Designing a nanobody against a Variovorax DUF2917 domain-containing protein

The site on this DUF2917 domain-containing protein from Variovorax is built mostly from beta strands, with aromatic and aliphatic side chains lying beside charged groups and exposed backbone. A binder has to cover the greasy parts while finding partners for the polar groups it takes out of water. All structures and outcomes here are computed, and no affinity measurement backs them.

Target sequence: MKPNDLPHDVVTVLRQPRRIEPTRETVCVFCLNGTAWITIEGQLDDVILVAGDFHCVQPNQKALLAGMPQCRVLVDAGGSAETGVRG

Starting nanobody: EVQLVESGGGLVQAGGSLRLSCAASGFTDDIIAMTWYRQAPGKEREWVAAITKRGNTIYADSVKGRFTISRDNSKNTVYLQMNSLKPEDTAVYYCNVKTLSSSGPEYQYWGQGTQVTVSS

Computed backbone of the complex, before any changes:
């Protein structure tokens, strides 16, 4: 896991953008408190989440998440490469 | 069509327990989370507890240690076990299901709500 990647857990994110690491499956971000700002590389549309909102990043999308000025989110990654090993 | 049916609400004395259920049916999109919200009179709806497709559970600080969310995937049913209830927990409790279609659109679905009243 790269140093700036968000954990798959509840995390507080401030104004400094953090990367949502893409996986083999969709990664969903649930906003619990505050306001979250998600940008997806190559897309013009930004996503703004308030408490109760969510957004899911598709496989192969590169996304950043930042607070405005802060947010508390759940980053819930679906299955990883390891879930397909038993296959 | 998509349906969410909450049950298990009622009147209970402080310190008591209730178990809410939400039966989900008619979903064709991928269910990514099932969530309980509540709304007290004169207040905004607030998030209470969620369980994700992967089985991760999360709770609002005000209910941690007292409430437990669980899911029966075979029945597409989510439960909220509420222990050590306080008058502050009095609210209409709403079931919420979050889905993702295969083409990408995200949807949320809401139940009609079930009343929980905690008397002091």

Numbering runs sequentially along each chain rather than by an antibody scheme. At the start, the binder's Ile32 and Lys98 rest on target Phe30 and Phe54, and its Trp47 and Ile58 meet target Leu32. Every mutation is in the binder, and each round is built on and compared with the running best.

Round 1 combines p.Arg54Lys, p.Glu106Val and p.Gln108Asp, and predicted binding is greatly reduced. The original residues hydrogen bond to the target: Arg54 to the Ala77 backbone, Glu106 to His55 and the Cys56 backbone, and Gln108 to the Gly52 backbone. The variant cannot be placed reliably, and no single mutation can be blamed.

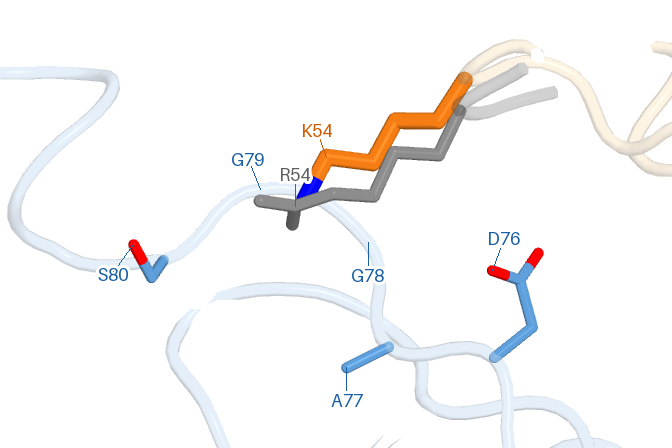
Mutation p.Arg54Lys, overlaid on the earlier pose near target Asp76 and Ala77, with the old side chain gray, the new one orange and target residues blue. In every panel, a dashed line is a polar contact in that particular model; the text follows the consensus of the predictions, so the two can differ.

Round 2 makes p.Ile32Tyr in CDR1 and leaves predicted binding essentially unchanged. The ring keeps target Phe54 but trades Phe30 for Cys28 and Gly78. The binder shifts, bringing its Trp47 and Ala50 onto Phe30, so gains and losses may cancel.

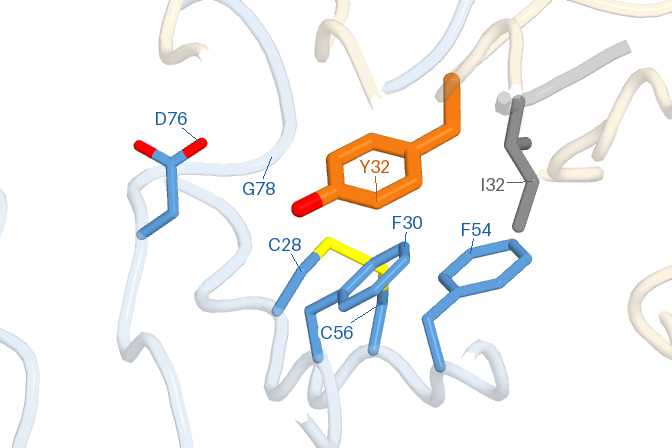
Mutation p.Ile32Tyr among target Cys28, Phe30 and Phe54.

Round 3, p.Glu106Ala in CDR3, ranks far worse. Glutamate lies against target Phe54 and His55, hydrogen bonding to His55 and the Cys56 backbone. A methyl group has neither that reach nor that polarity, and the lack of a dependable pose suggests a lost anchor.

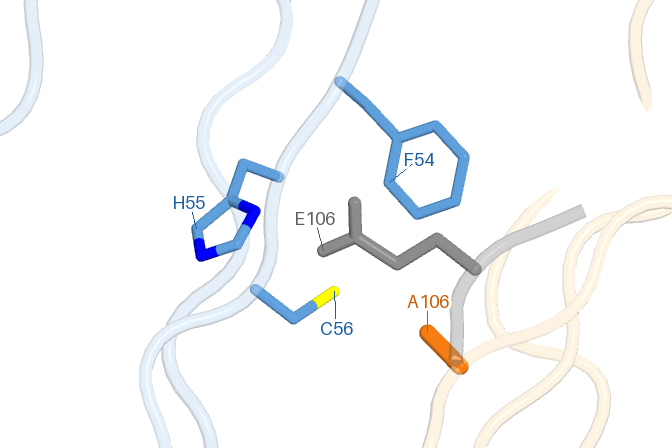
Mutation p.Glu106Ala beside target Phe54, His55 and Cys56.

Round 4 introduces p.Ile58Leu in CDR2, and predicted binding is improved. Both isomers touch target Leu32 and Leu74, and binder Asn56 now reaches Leu74 too. Moving the branch away from the backbone probably fits this aliphatic patch better. Leu58 is carried forward.

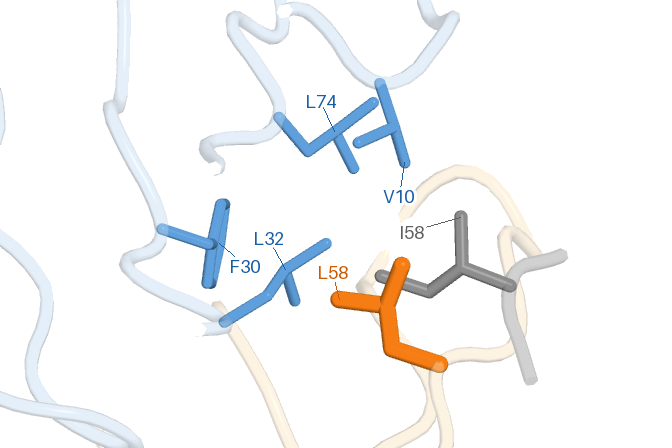
Mutation p.Ile58Leu with target Leu32 and Leu74.

Round 5 pairs p.Ile32Tyr with p.Pro105Arg, and the design is predicted to bind much more tightly. Tyr32 exchanges target Phe30 for Cys28 and keeps Phe54. In the framework, Trp47 gains target Phe30, and Asp61 hydrogen bonds to target Asn33. CDR3 position 105 has no lasting contact before or after. Since tyrosine alone is neutral in round 2, the gain may depend on Leu58 or on an indirect effect of replacing proline. Both mutations are kept.

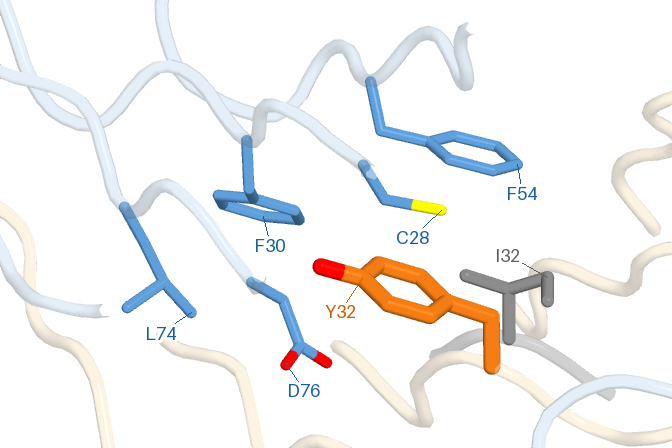
Mutation p.Ile32Tyr with target Cys28, Phe30, Phe54 and Asp76.

Round 6, with p.Lys53Arg and p.Glu106Gln, ranks about the same. Arg53 in CDR2 bonds to the backbone of target Gly79, where lysine has no steady partner. Gln106 preserves glutamate's contacts and adds a bond to the target's Phe54 backbone. The extra bonds bring no evident benefit, and neither mutation is kept.

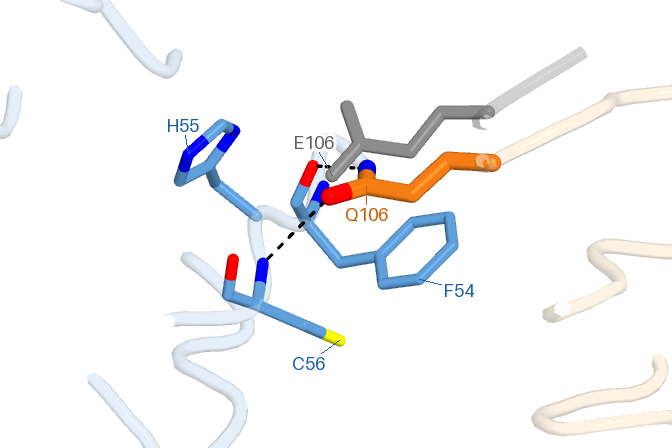
Mutation p.Glu106Gln beside target Phe54, His55 and Cys56.

Round 7 brings p.Ala50Tyr and p.Ser103Ala, and predicted binding falls sharply. Ala50 in CDR2 touches target Phe30, while tyrosine spreads to Leu32 and Leu74 as well. The pose moves, however, and binder Trp47 loses target Phe30 and Ala51. Position 103 gives up only a glancing contact with target Gln58, so crowding at 50 is the likelier cause.

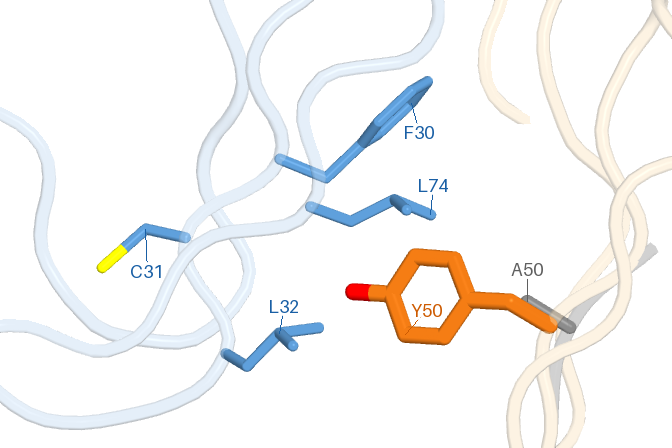
Mutation p.Ala50Tyr near target Phe30, Leu32 and Leu74, with the old binder overlaid on the new pose.

Round 8 tries p.Ala50Val with p.Arg54Gly and ranks far worse. Valine loses alanine's contact with target Phe30, and glycine removes the salt bridge that Arg54 makes to target Asp76 in the running best. The binder shifts, and either mutation could be responsible.

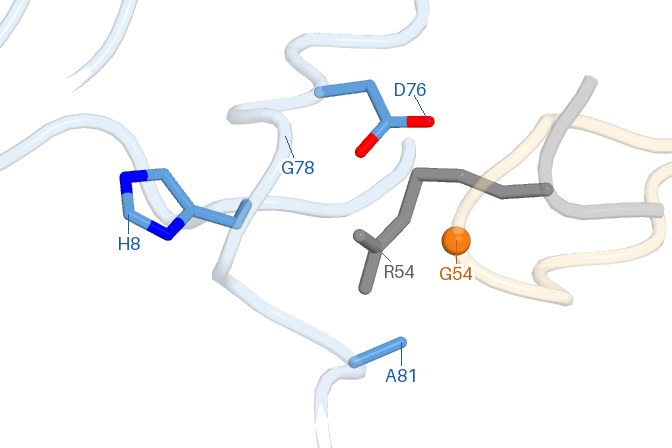
Mutation p.Arg54Gly near target Asp76 and Ala81.

In round 9, p.Leu100Pro in CDR3 is predicted to weaken binding. Leucine rests on target Cys56, whereas proline only grazes Phe54. Binder Tyr32 gains a bond to target Asp76, but Asp61 loses its bond to target Asn33. Lost packing and a constrained loop are both plausible costs.

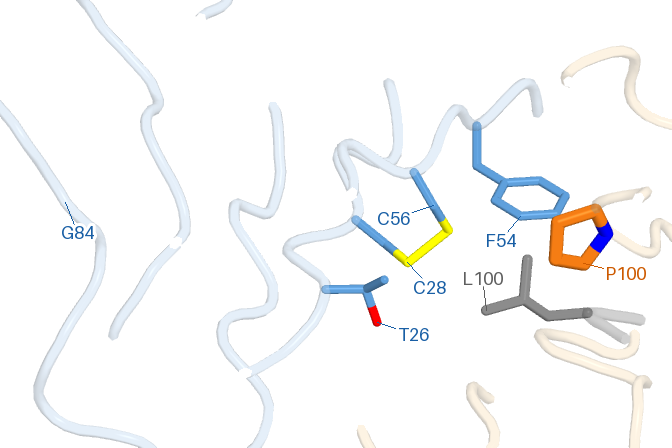
Mutation p.Leu100Pro near target Phe54 and Cys56.

Round 10 combines p.Tyr32His, p.Asn56Trp and p.Ser102Thr, with little change in predicted binding. In a shifted pose, His32 keeps target Cys28 but loses Phe54, while Trp56 holds target Leu74 and adds Asp9. Position 102 stays unengaged. The larger ring at 56 may offset the smaller one at 32.

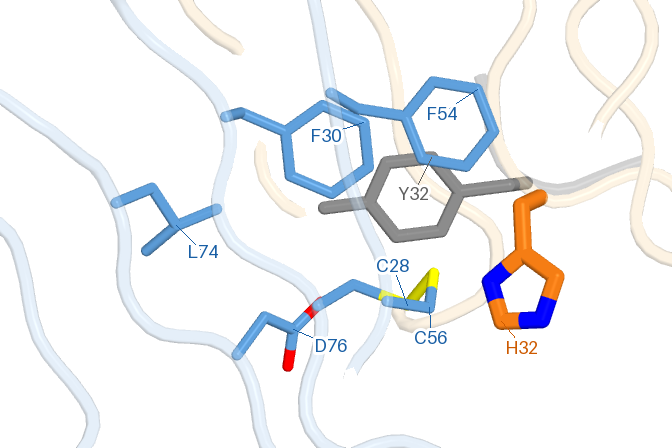
Mutation p.Tyr32His with target Cys28 and Phe54.

Round 11 makes p.Arg54Lys alone and ranks level with the running best. The salt bridge to target Asp76 fades to a faint contact, while binder Tyr32 picks up target Phe30. That bridge appears dispensable, which points suspicion in round 1 away from lysine.

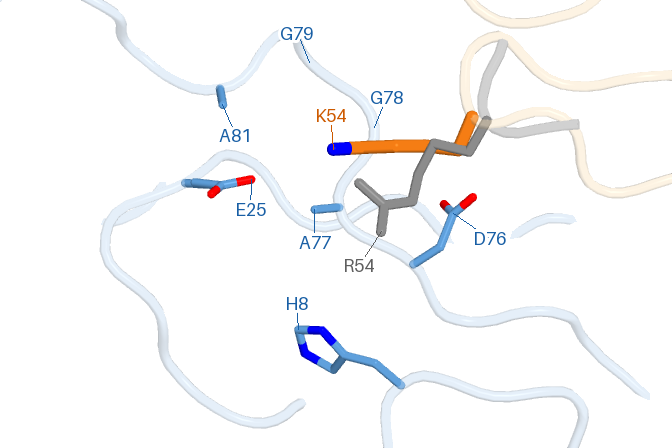
Mutation p.Arg54Lys near target Asp76, Ala77 and Gly79.

Round 12 joins p.Asp30Ser to p.Tyr32Phe, and predicted binding is reduced. Phe32 meets target Cys28 and Phe54 as tyrosine does, and binder position 30 loses only a light touch on target Val85. These contacts do not explain the drop.

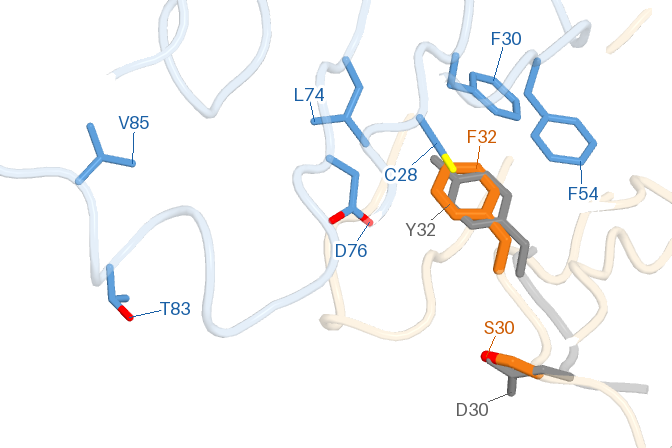
Mutations p.Tyr32Phe and p.Asp30Ser with target Cys28, Phe54 and Val85.

Round 13, comprising p.Leu58Asp, p.Ser103Gly and p.Glu106Ile, ranks far worse. No trustworthy pose emerges. Aspartate puts a charge where leucine covers target Phe30, Leu32 and Leu74, and isoleucine's side chain cannot hydrogen bond as Glu106 does. Either seems costlier than losing Ser103, which just brushes target Gln58.

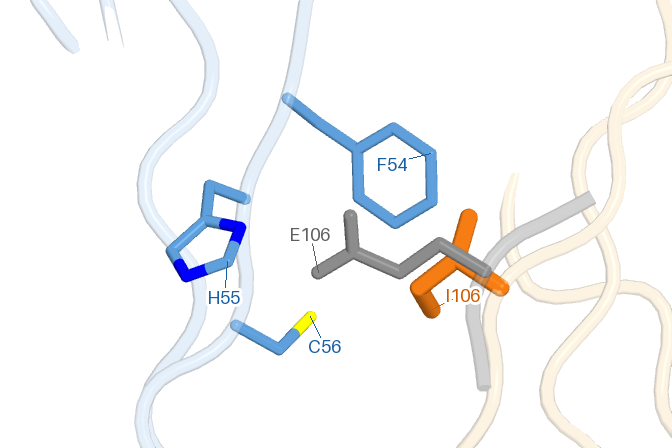
Mutation p.Glu106Ile, overlaid on the earlier pose beside target Phe54, His55 and Cys56.

With p.Tyr32Asp, p.Lys53Arg and p.Gly104Arg, round 14 is predicted to bind much more weakly. The variant's placement is uncertain. Arg53 is tolerated in round 6 and Gly104 hardly reaches target Gln58, so the leading suspect is a carboxylate replacing the ring against target Cys28 and Phe54.

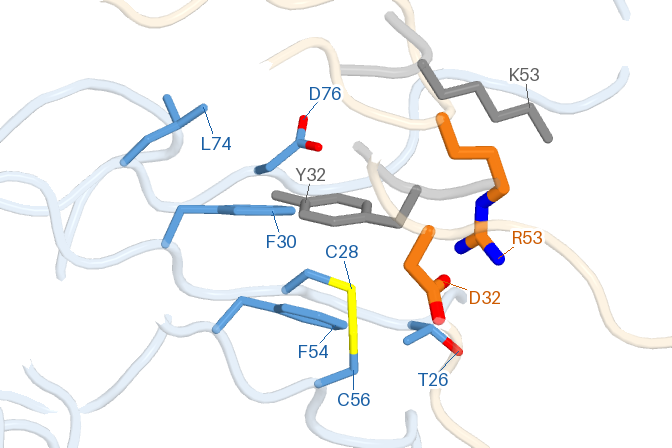
Mutations p.Tyr32Asp and p.Lys53Arg with target Cys28, Phe54 and Asp76.

Round 15 isolates p.Glu106Gln, and predicted binding is unchanged. The amide retains the bonds to target His55 and the Cys56 backbone, again adding the Phe54 backbone. This position apparently needs reach and hydrogen bonding more than charge. Glu106 stays.

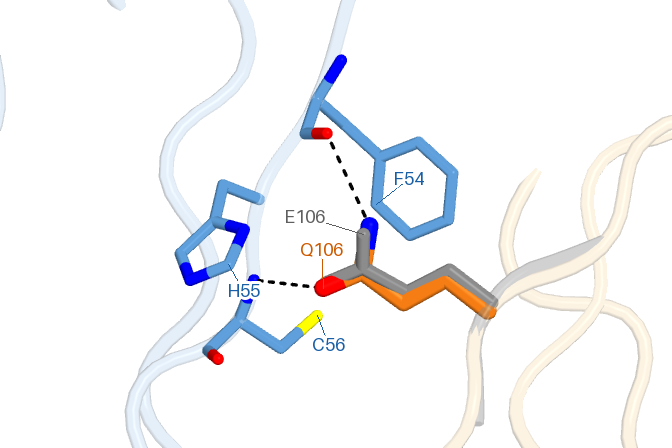
Mutation p.Glu106Gln with target Phe54, His55 and Cys56.

Round 16 applies p.Tyr32Lys, p.Lys53Asp and p.Glu106Tyr, and the ranking hardly moves. Tyr106 reproduces glutamate's packing and hydrogen bonds. Lys32 loses target Cys28 but holds Phe54, probably through its methylene chain, and Asp53 brings a like charge near target Asp76. Target Phe30 exchanges binder Trp47, Ala50 and Lys98 for Thr52. Why these losses cost so little is unclear.

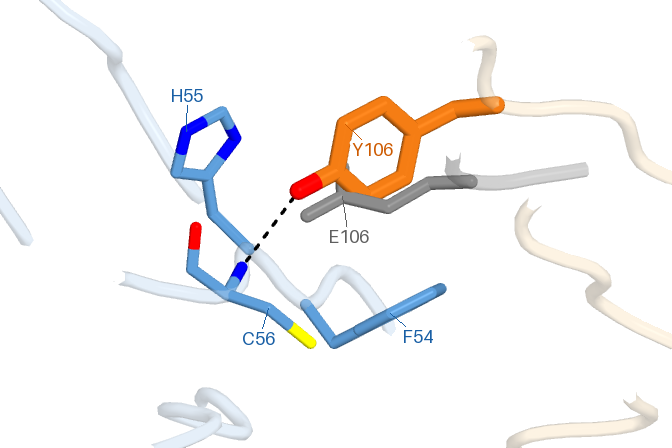
Mutation p.Glu106Tyr beside target Phe54, His55 and Cys56.

Round 17 makes p.Tyr32Phe, p.Lys53Tyr and p.Lys98Ile, and predicted binding is greatly reduced. No reliable complex results. In the running best, Lys98 in CDR3 lies across target Phe30 and Phe54 and bonds to the Gly52 backbone, a double role that isoleucine is unlikely to fill. Phe32 also appears in the weaker design of round 12, and a bulky ring at the previously unengaged position 53 may contribute.

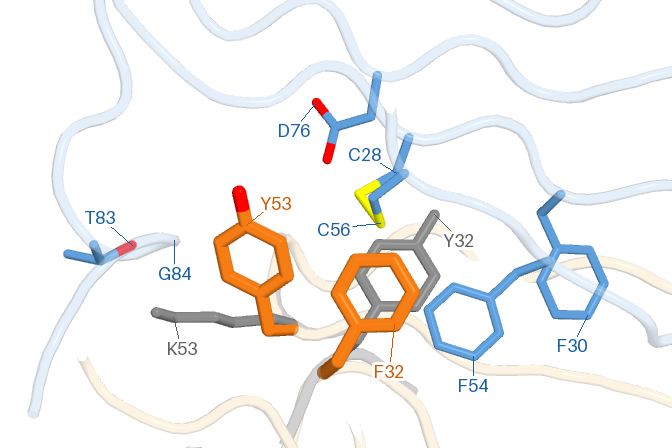
Mutations p.Tyr32Phe and p.Lys53Tyr, overlaid on the earlier pose near target Cys28, Phe30 and Phe54.

Round 18, p.Ser102Tyr with p.Gly104Lys, ranks about the same. Lys104 settles against target Gln58, which glycine only skims, and position 102 still finds no steady partner. This stretch of CDR3 seems peripheral.

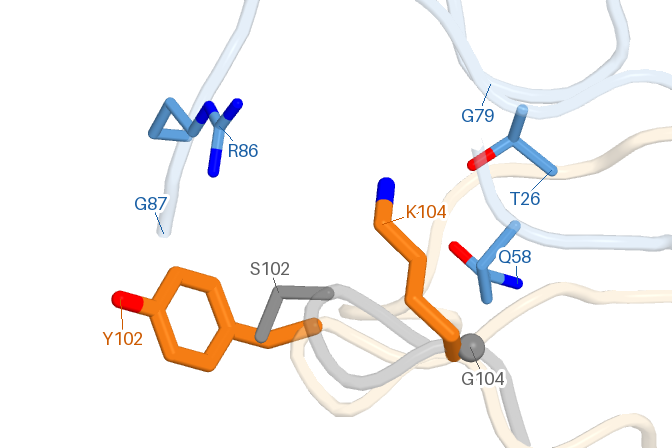
Mutations p.Gly104Lys and p.Ser102Tyr with target Thr26 and Gln58.

Round 19 combines p.Arg54His, p.Asn56Tyr and p.Gln108Asn, and predicted binding is improved. His54 replaces the salt bridge to target Asp76 with a hydrogen bond and lies against Asp76 and Gly78. Tyr56 keeps target Leu74, extends to Asp76 and His8, and bonds to His8. Binder Tyr32 also bonds to Asp76, while position 108 has no stable contact in either design. The CDR2 pair probably supplies the gain, though no variant isolates it. All three are kept.

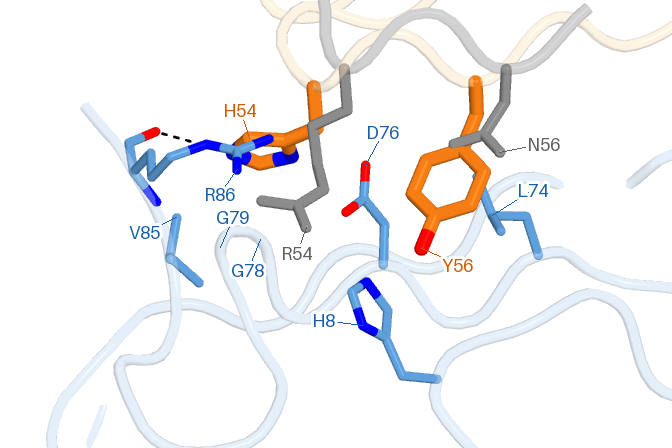
Mutations p.Arg54His and p.Asn56Tyr with target His8, Leu74, Asp76 and Gly78.

The best design overall comes from round 19 and carries p.Ile32Tyr, p.Arg54His, p.Asn56Tyr, p.Ile58Leu, p.Pro105Arg and p.Gln108Asn. It ranks far better than the start, and its interface is modelled with confidence.

Final sequence: EVQLVESGGGLVQAGGSLRLSCAASGFTDDIYAMTWYRQAPGKEREWVAAITKHGYTLYADSVKGRFTISRDNSKNTVYLQMNSLKPEDTAVYYCNVKTLSSSGREYNYWGQGTQVTVSS

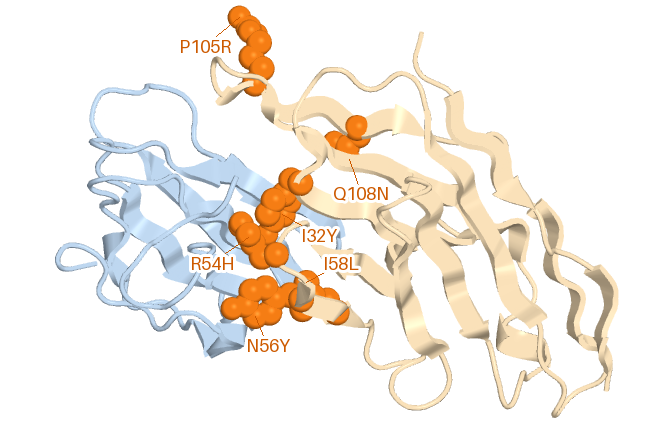
The whole final complex, with the target pale blue, the binder pale orange and side chains that differ from the start as orange spheres.

The predictions favor close nonpolar cover of target Phe30, Leu32, Phe54 and Leu74. The binder provides it through Trp47, a small Ala50, Leu58 and the long chain of Lys98, with Leu100 on target Cys56. Tyrosine is the best supported choice at binder position 32, in company with Leu58 and Arg105, although histidine and lysine are tolerated alongside other mutations.

Around that patch, the predictions favor side chains that both pack and hydrogen bond. Binder position 106 needs to engage target His55 and Cys56, as glutamate, glutamine and, in one combination, tyrosine do. Polar rings at 54 and 56 together suit the area around target His8 and Asp76. Framework Tyr37 bonds to target Gly52 and Asp61 to target Asn33 and Arg72, though neither is tested by mutation.

The clearest things to avoid are alanine at 106 and proline at 100. Combined mutations also argue, less directly, against valine or isoleucine at 106, larger residues at 50, aspartate at 32 or 58, phenylalanine at 32 and isoleucine at 98.